Engineer: The target is a bacterial guanylate cyclase domain-containing protein, possibly just one domain of it: MAHYIHFRDPTSMAIEEKLKGIPKCPGTCFFIDVINSTDIKYKTELEDWGKRLNNTFNFISFLNDFPENVVKGIGDELMLFIPDEDLFSKTAYNNYFGLIEEIYATIDNLVNYPLENTFLNCKVSIHYCTEVYNITFFEHANDYYGKDIDLTARLMSKAKANRIVMSEKFYTKVQNDMIDMNIRLENTALAKISSVYMEDFKGVPWPTEFRYIDIESL

The starting minibinder has 66 residues: MSEALRRRVERHRADGGGMLREQESFILWVIDLIEARPDANSPEGQKHLRFARRALRHVRDLQALL

The predicted pose of the binder on its target:
Amino acid sequence: MAHYIHFRDPTSMAIEEKLKGIPKCPGTCFFIDVINSTDIKYKTELEDWGKRLNNTFNFISFLNDFPENVVKGIGDELMLFIPDEDLFSKTAYNNYFGLIEEIYATIDNLVNYPLENTFLNCKVSIHYCTEVYNITFFEHANDYYGKDIDLTARLMSKAKANRIVMSEKFYTKVQNDMIDMNIRLENTALAKISSVYMEDFKGVPWPTEFRYIDIESL
Amino acid sequence: MSEALRRRVERHRADGGGMLREQESFILWVIDLIEARPDANSPEGQKHLRFARRALRHVRDLQALL
């Protein structure tokens, strides 16, 4: 459960002591952004584009066994966070390799097996977070804050339609799982993953390493 | 049952299994959409059907722990 932080009384020392005691919550953060969502809002009515957004968000969350890991919507973007303990409790997969394979399959389905005008294409950013806290400033809301959440959001700037961008920190987790499972990269959905890139991001004091994989239309 | 899985089950019990029922209903609808396509029996259609049916199985496995 998120630690509820209330700031209406700025003189309370109890708030400072509460914040000091909050542990880090390691896990995987995702942002999933819907492609051309503004365009469809100008060309169709709420009952059309609203339904397509809802269906796309449900396809992503429900088919990958993480509807309880949806944090919030930010415009037409979905934020998800999977704490490590939640990942290890999933029944479909329980490691980082399985997680990325599910996300790849989801985007591949949206791109290469379109179900009429029911869904929208997406772009994805993924980061393995260690500097992250399960806190909220709003009663009854779940949320996550920290510099690794912000970095995940910055990585989205390297995504485009049907692209999954992942930090090298996340890819290392995937790679370690593949080694442990004796799985070779060329025999997986990640066979066409890019080489590593290193770039500066606004507000991030160190270069960030990342990779991407593009899902091609067939 | 691991402690993480126990906590996950308890979260779903707290909402009376409501989220899992919504998830199940949505996956069944996706399966219906796939099965209605003329190419449902093609290798590609069967690949996507297997993906959705696997998701359904895992939801039902979690429901069985409630």
């Amino acid at each position: 459960m998120a630690h509820y932080i209330h700031f209406r009384d700025p003189t309370s020392m109890a708030i400072e002591e509460k914040l000091k005691g909050i542990p880090k919550c390691p896990g995987t953060c995702f942002f999933i952004d819907v492609i051309n969502s503004t365009d469809i809002k100008y060309k169709t009515e709420l009952e059309d584009w609203g339904k397509r957004l809802n269906n796309t968000f449900n396809f992503i969350s429900f088919l990958n066994d993480f509807p309880e890991n949806v944090v919030k919507g930010i415009g037409d973007e979905l934020m998800l966070f999977i704490p490590d303990e939640d990942l290890f409790s999933k029944t479909a997969y329980n490691n980082y390799f399985g997680l990325i394979e599910e996300i790849y399959a989801t985007i591949d389905n949206l791109v290469n097996y379109p179900l009429e005008n029911t869904f929208l294409n997406c772009k994805v950013s993924i980061h393995y977070c260690t500097e992250v806290y399960n806190i909220t400033f709003f009663e009854h809301a779940n949320d996550y804050y920290g510099k690794d959440i912000d970095l995940t959001a910055r990585l989205m700037s390297k995504a485009k339609a049907n692209r999954i961008v992942m930090s090298e920190k996340f890819y290392t987790k995937v790679q370690n799982d593949m080694i442990d499972m004796n799985i070779r990269l060329e025999n997986t959905a990640l066979a066409k993953i890019s080489s590593v890139y290193m770039e500066d991001f606004k507000g991030v004091p160190w270069p960030t390493e990342f990779r991407y994989i593009d899902i091609e239309s067939l | 049952m691991s402690e993480a899985l126990r906590r996950r089950v308890e979260r779903h019990r707290a909402d009376g299994g409501g989220m899992l029922r919504e998830q199940e209903s949505f996956i069944l609808w996706v399966i219906d959409l796939i099965e209605a396509r003329p190419d449902a029996n093609s290798p590609e259609g069967q690949k996507h059907l297997r993906f959705a049916r696997r998701a359904l199985r895992h939801v039902r496995d979690l429901q069985a722990l409630l």

Where do they meet?

Analyst: Binder helices 2 and 3 cover a hydrophobic patch formed by the target's F59, F62, L63, Y113 and L115. Arginines on helix 1 pair with its acidic D65, E68, E85 and D86. All structures and outcomes here are computed predictions, not experimental findings.

Engineer: What do the binder replacements R37L and F51T do together?

Analyst: Predicted binding is weaker, so the starting design remains the incumbent, our best so far. Leucine loses R37's hydrogen bonds to target Y113 and the P114 backbone. Threonine only grazes target N109, whereas F51 also covers L63 and A105. Either loss could be responsible.

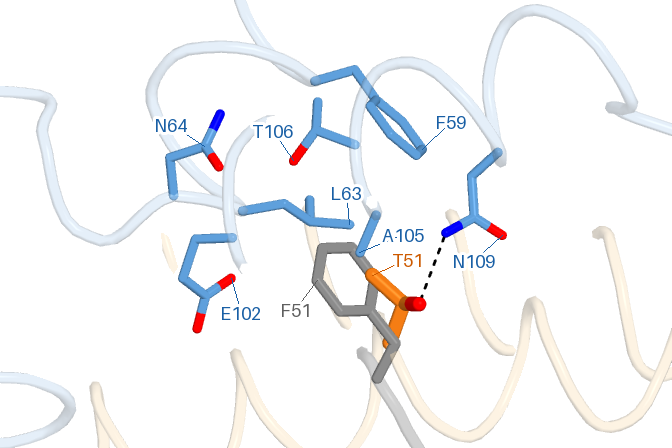
F51T near target L63, A105 and N109, with the old side chain gray, the new one orange and target residues blue. Only one of the repeated predictions is pictured each time, with dashes for its possible hydrogen bonds; a bond that most other predictions lack is treated as absent in the text.

Engineer: How about R8Q in helix 1?

Analyst: It comes out behind in the prediction. R8 forms salt bridges with target D65 and E68, while neutral glutamine just brushes D65. Those bridges apparently outweigh any repulsion from the target's nearby K90.

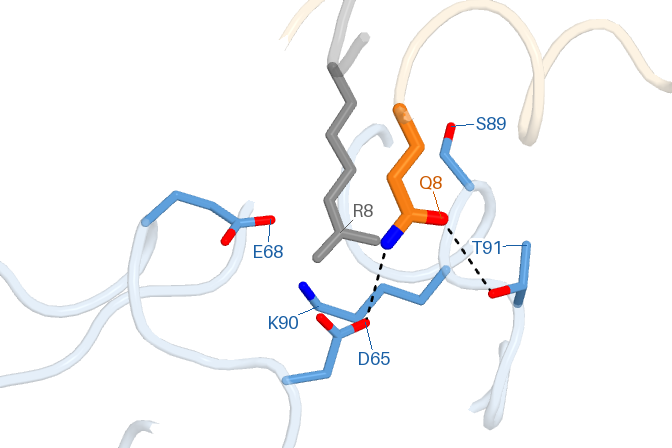
R8Q beside target D65, E68 and K90.

Engineer: And H58W in helix 3?

Analyst: Predicted binding is stronger, making this the incumbent. Histidine lies against target T91 and A92. Tryptophan gives up T91, including a backbone hydrogen bond, but spans D65, A92 and E102, so its broader ring may cover more surface.

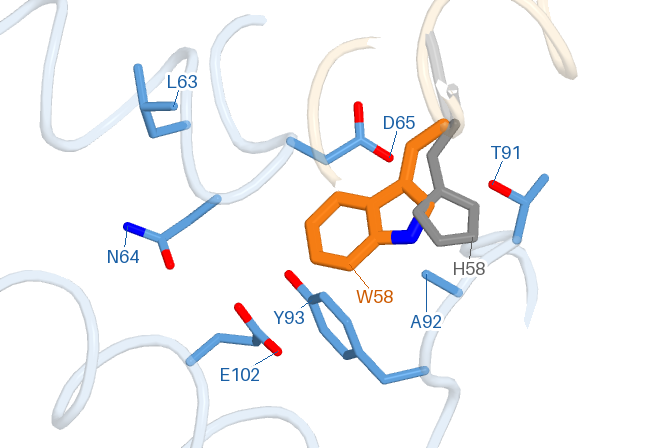
H58W among target D65, T91, A92 and E102.

Engineer: What happens with A4H and F26L in one round?

Analyst: The pair comes out far behind in the prediction. In the incumbent, A4 rests against target E85, and F26, on helix 2, nestles among target N55, N58, F59, F62 and L63. The variant cannot be placed reliably, so its contacts are unknown. Losing the aromatic ring is a plausible cause, but this round cannot separate the replacements.

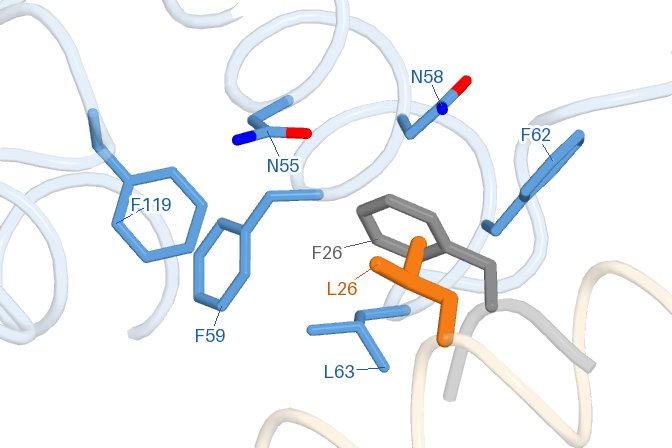
F26L with target F59, F62 and L63.

Engineer: Back at position 8, what does R8H give?

Analyst: Weaker predicted binding. Histidine, shorter and mostly uncharged, only skims target D65, E68 and S89. As with glutamine, the salt bridges vanish, suggesting that this position needs both reach and positive charge.

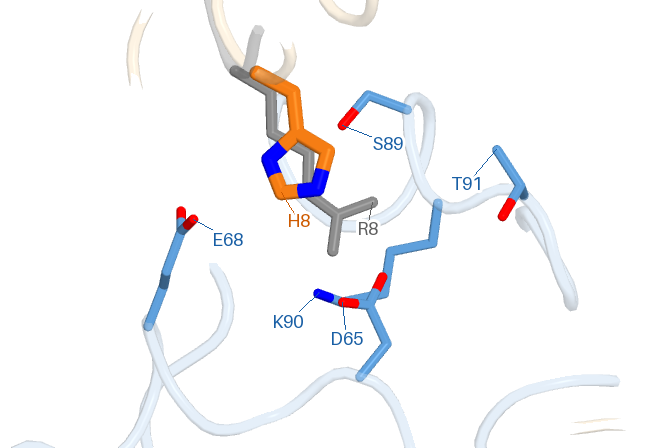
R8H near target D65, E68 and S89.

Engineer: What about F26T?

Analyst: Predicted binding is far weaker. Threonine keeps target N58 and F62 but loses N55, F59 and L63, probably leaving the hydrophobic patch underfilled. Binder R37 and D39 also lose their hydrogen bonds to target Y113.

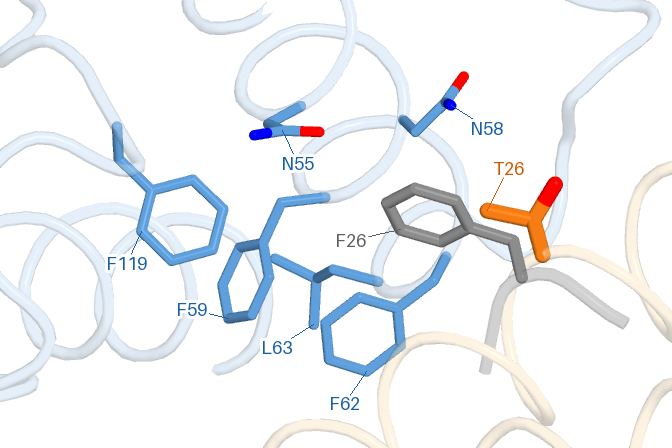
F26T facing target N58, F59, F62 and L63.

Engineer: How does E44A in helix 3 fare?

Analyst: It comes out ahead in the prediction and joins W58 in the incumbent. The glutamate has no steady contact, and alanine only grazes target Y113, while binder A4 gains target S89. These contacts explain little. Removing a negative charge might help, since E44 lies near target D108 in the starting design, though that proximity is already gone after H58W.

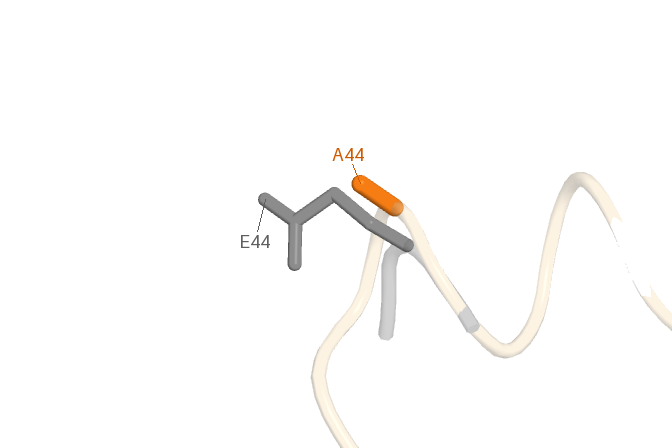
E44A, with no target residue close enough to be drawn.

Engineer: And H48M with W58N, on the same helix?

Analyst: Together they give stronger predicted binding, and both are carried forward. Methionine keeps histidine's contacts with target N109 and Y113, reaches F59, and makes a backbone hydrogen bond to N109. Asparagine retains target A92 but drops N64, D65 and E102. A flexible nonpolar chain entering the hydrophobic patch may explain the gain, but neither replacement is tested alone.

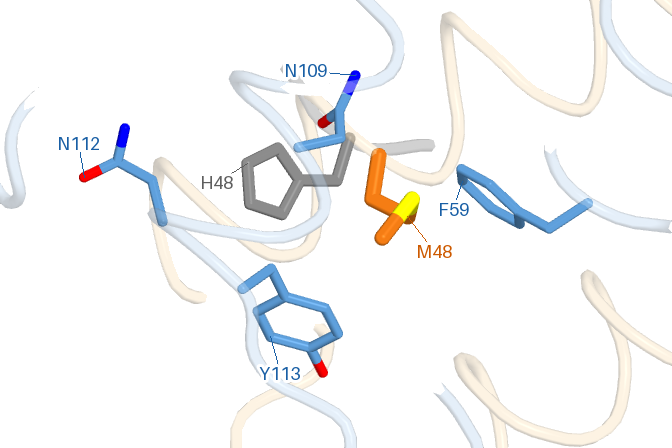
H48M amid target F59, N109 and Y113.

Engineer: What does A4P do?

Analyst: The prediction is about level, so alanine stays. Contact shifts from target E85 to S89, which binder R8 now touches too. Proline is probably tolerated because it sits so near the start of helix 1.

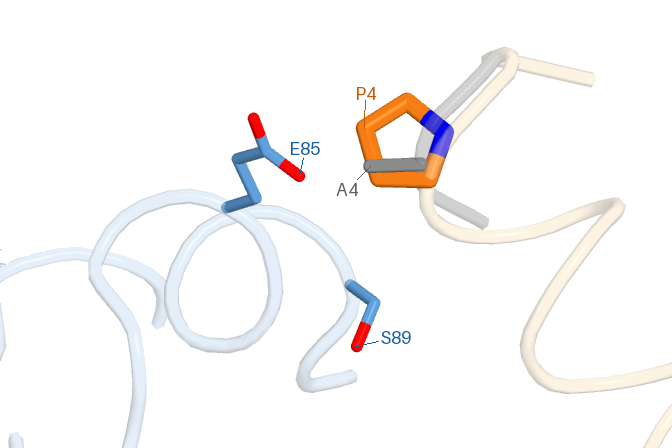
A4P beside target E85 and S89.

Engineer: What about Q23L in helix 2?

Analyst: That comes out behind in the prediction. Leucine still lies against target F62 and P67, but cannot make glutamine's hydrogen bond to the F62 backbone. Binder F26 also loses target L63. The bond may help position this helix.

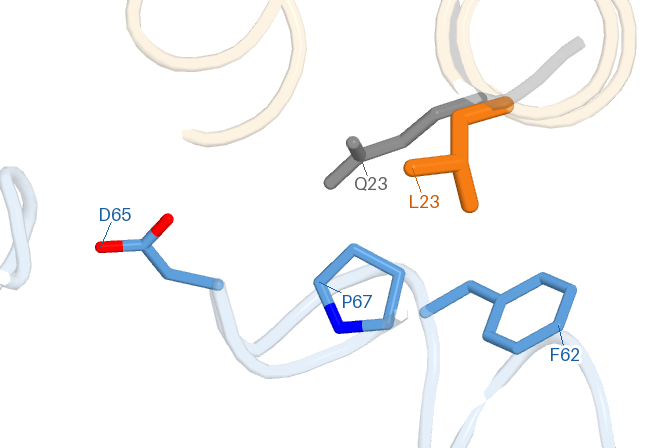
Q23L next to target F62 and P67.

Engineer: And M48R?

Analyst: Predicted binding is much weaker. Arginine hydrogen-bonds to target N109 and the N112 backbone, but loses methionine's contact with F59. Binder K47 also loses its salt bridge to target D108. The polar contacts apparently cannot make up for these losses.

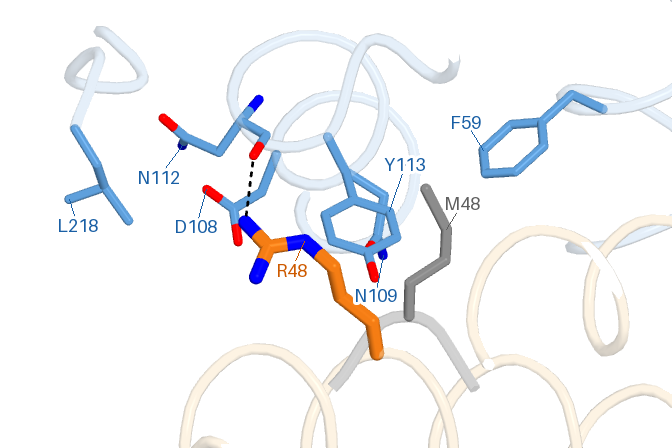
M48R with target F59, D108, N109 and N112.

Engineer: How does I34V in helix 2 compare?

Analyst: Predicted binding is essentially unchanged, and the incumbent keeps isoleucine. Both side chains meet target Y113, so the extra carbon seems to contribute little.

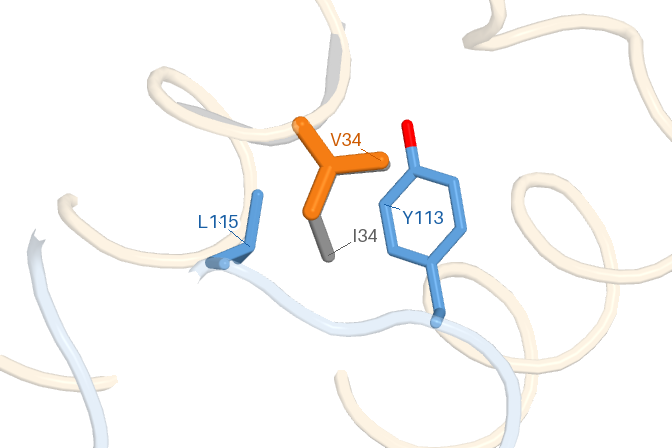
I34V near target Y113 and L115.

Engineer: What does F26I give?

Analyst: It falls far behind in the prediction. Like threonine, isoleucine holds only target N58 and F62, here giving up F59, L63 and F119. Hydrophobicity alone seems insufficient: the position appears to need the reach and flat face of the ring.

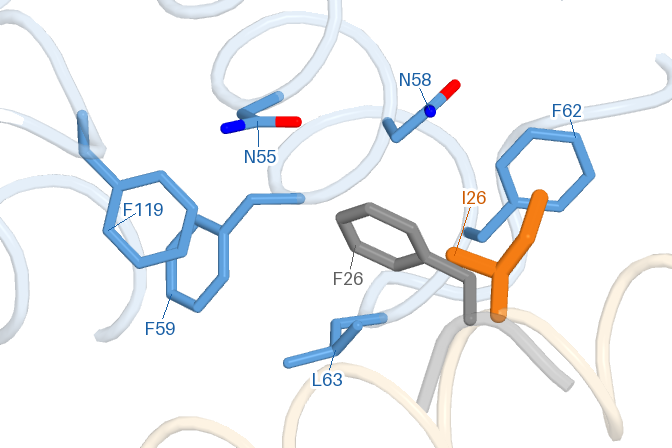
F26I among target F59, F62, L63 and F119.

Engineer: And M19W, earlier in that helix?

Analyst: Tryptophan makes predicted binding weaker. Methionine lies across target P67 and E68, whereas tryptophan keeps P67 and trades E68 for F62. The rigid ring may fit less well, though the contacts do not settle why.

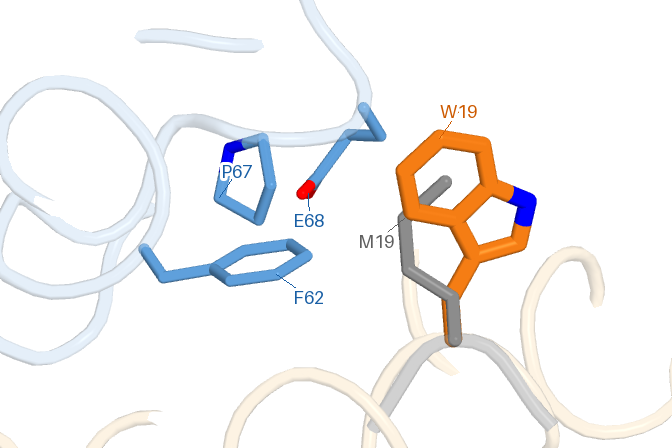
M19W beside target F62, P67 and E68.

Engineer: What about R7P with A55I?

Analyst: This round comes out far behind in the prediction. Proline removes R7's salt bridge to target E85 and may distort helix 1. Isoleucine, on helix 3, touches target L63 as alanine does, but binder F51 loses target F59 and T106, possibly through crowding. The blame cannot be divided between them.

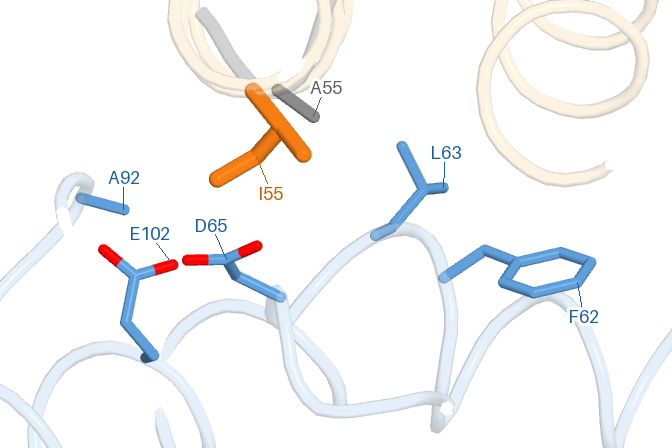
A55I near target F62, L63 and A92.

Engineer: Which design is best overall?

Analyst: The one carrying E44A, H48M and H58N, whose predicted binding is far stronger than the starting design's, with a confidently modelled interface: MSEALRRRVERHRADGGGMLREQESFILWVIDLIEARPDANSPAGQKMLRFARRALRNVRDLQALL

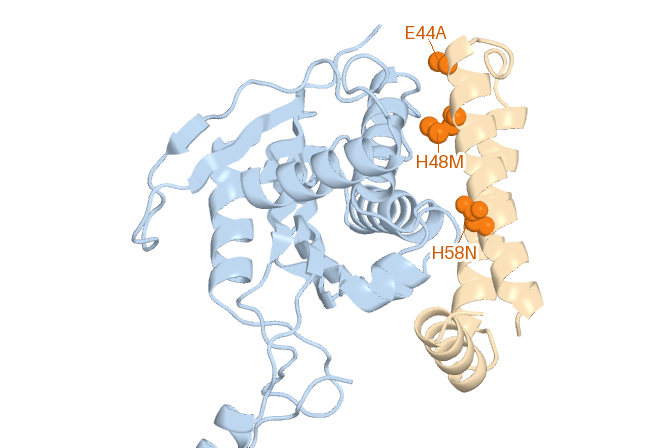
The final complex, with the target pale blue, the binder pale orange and side chains that differ from the start as orange spheres.

Engineer: So what does this target want from a binder?

Analyst: The predictions favor phenylalanine at binder position 26, against target F59, F62 and L63, and a flexible nonpolar methionine at 48, reaching F59. Around that core, they favor glutamine at 23 for its bond to the target backbone, arginine at 8 for target D65 and E68, and methionine over tryptophan at 19. Alanine is preferred to glutamate at 44. At 58, tryptophan beats histidine, while asparagine is supported only alongside M48.

Binder R7, R37, F51 and A55 look worth keeping, although that evidence comes from paired replacements. Position 4 tolerates proline, and 34 tolerates valine. The predictions argue against shrinking the ring at 26, putting arginine at 48, or giving up the charge at 8 or the hydrogen bond at 23.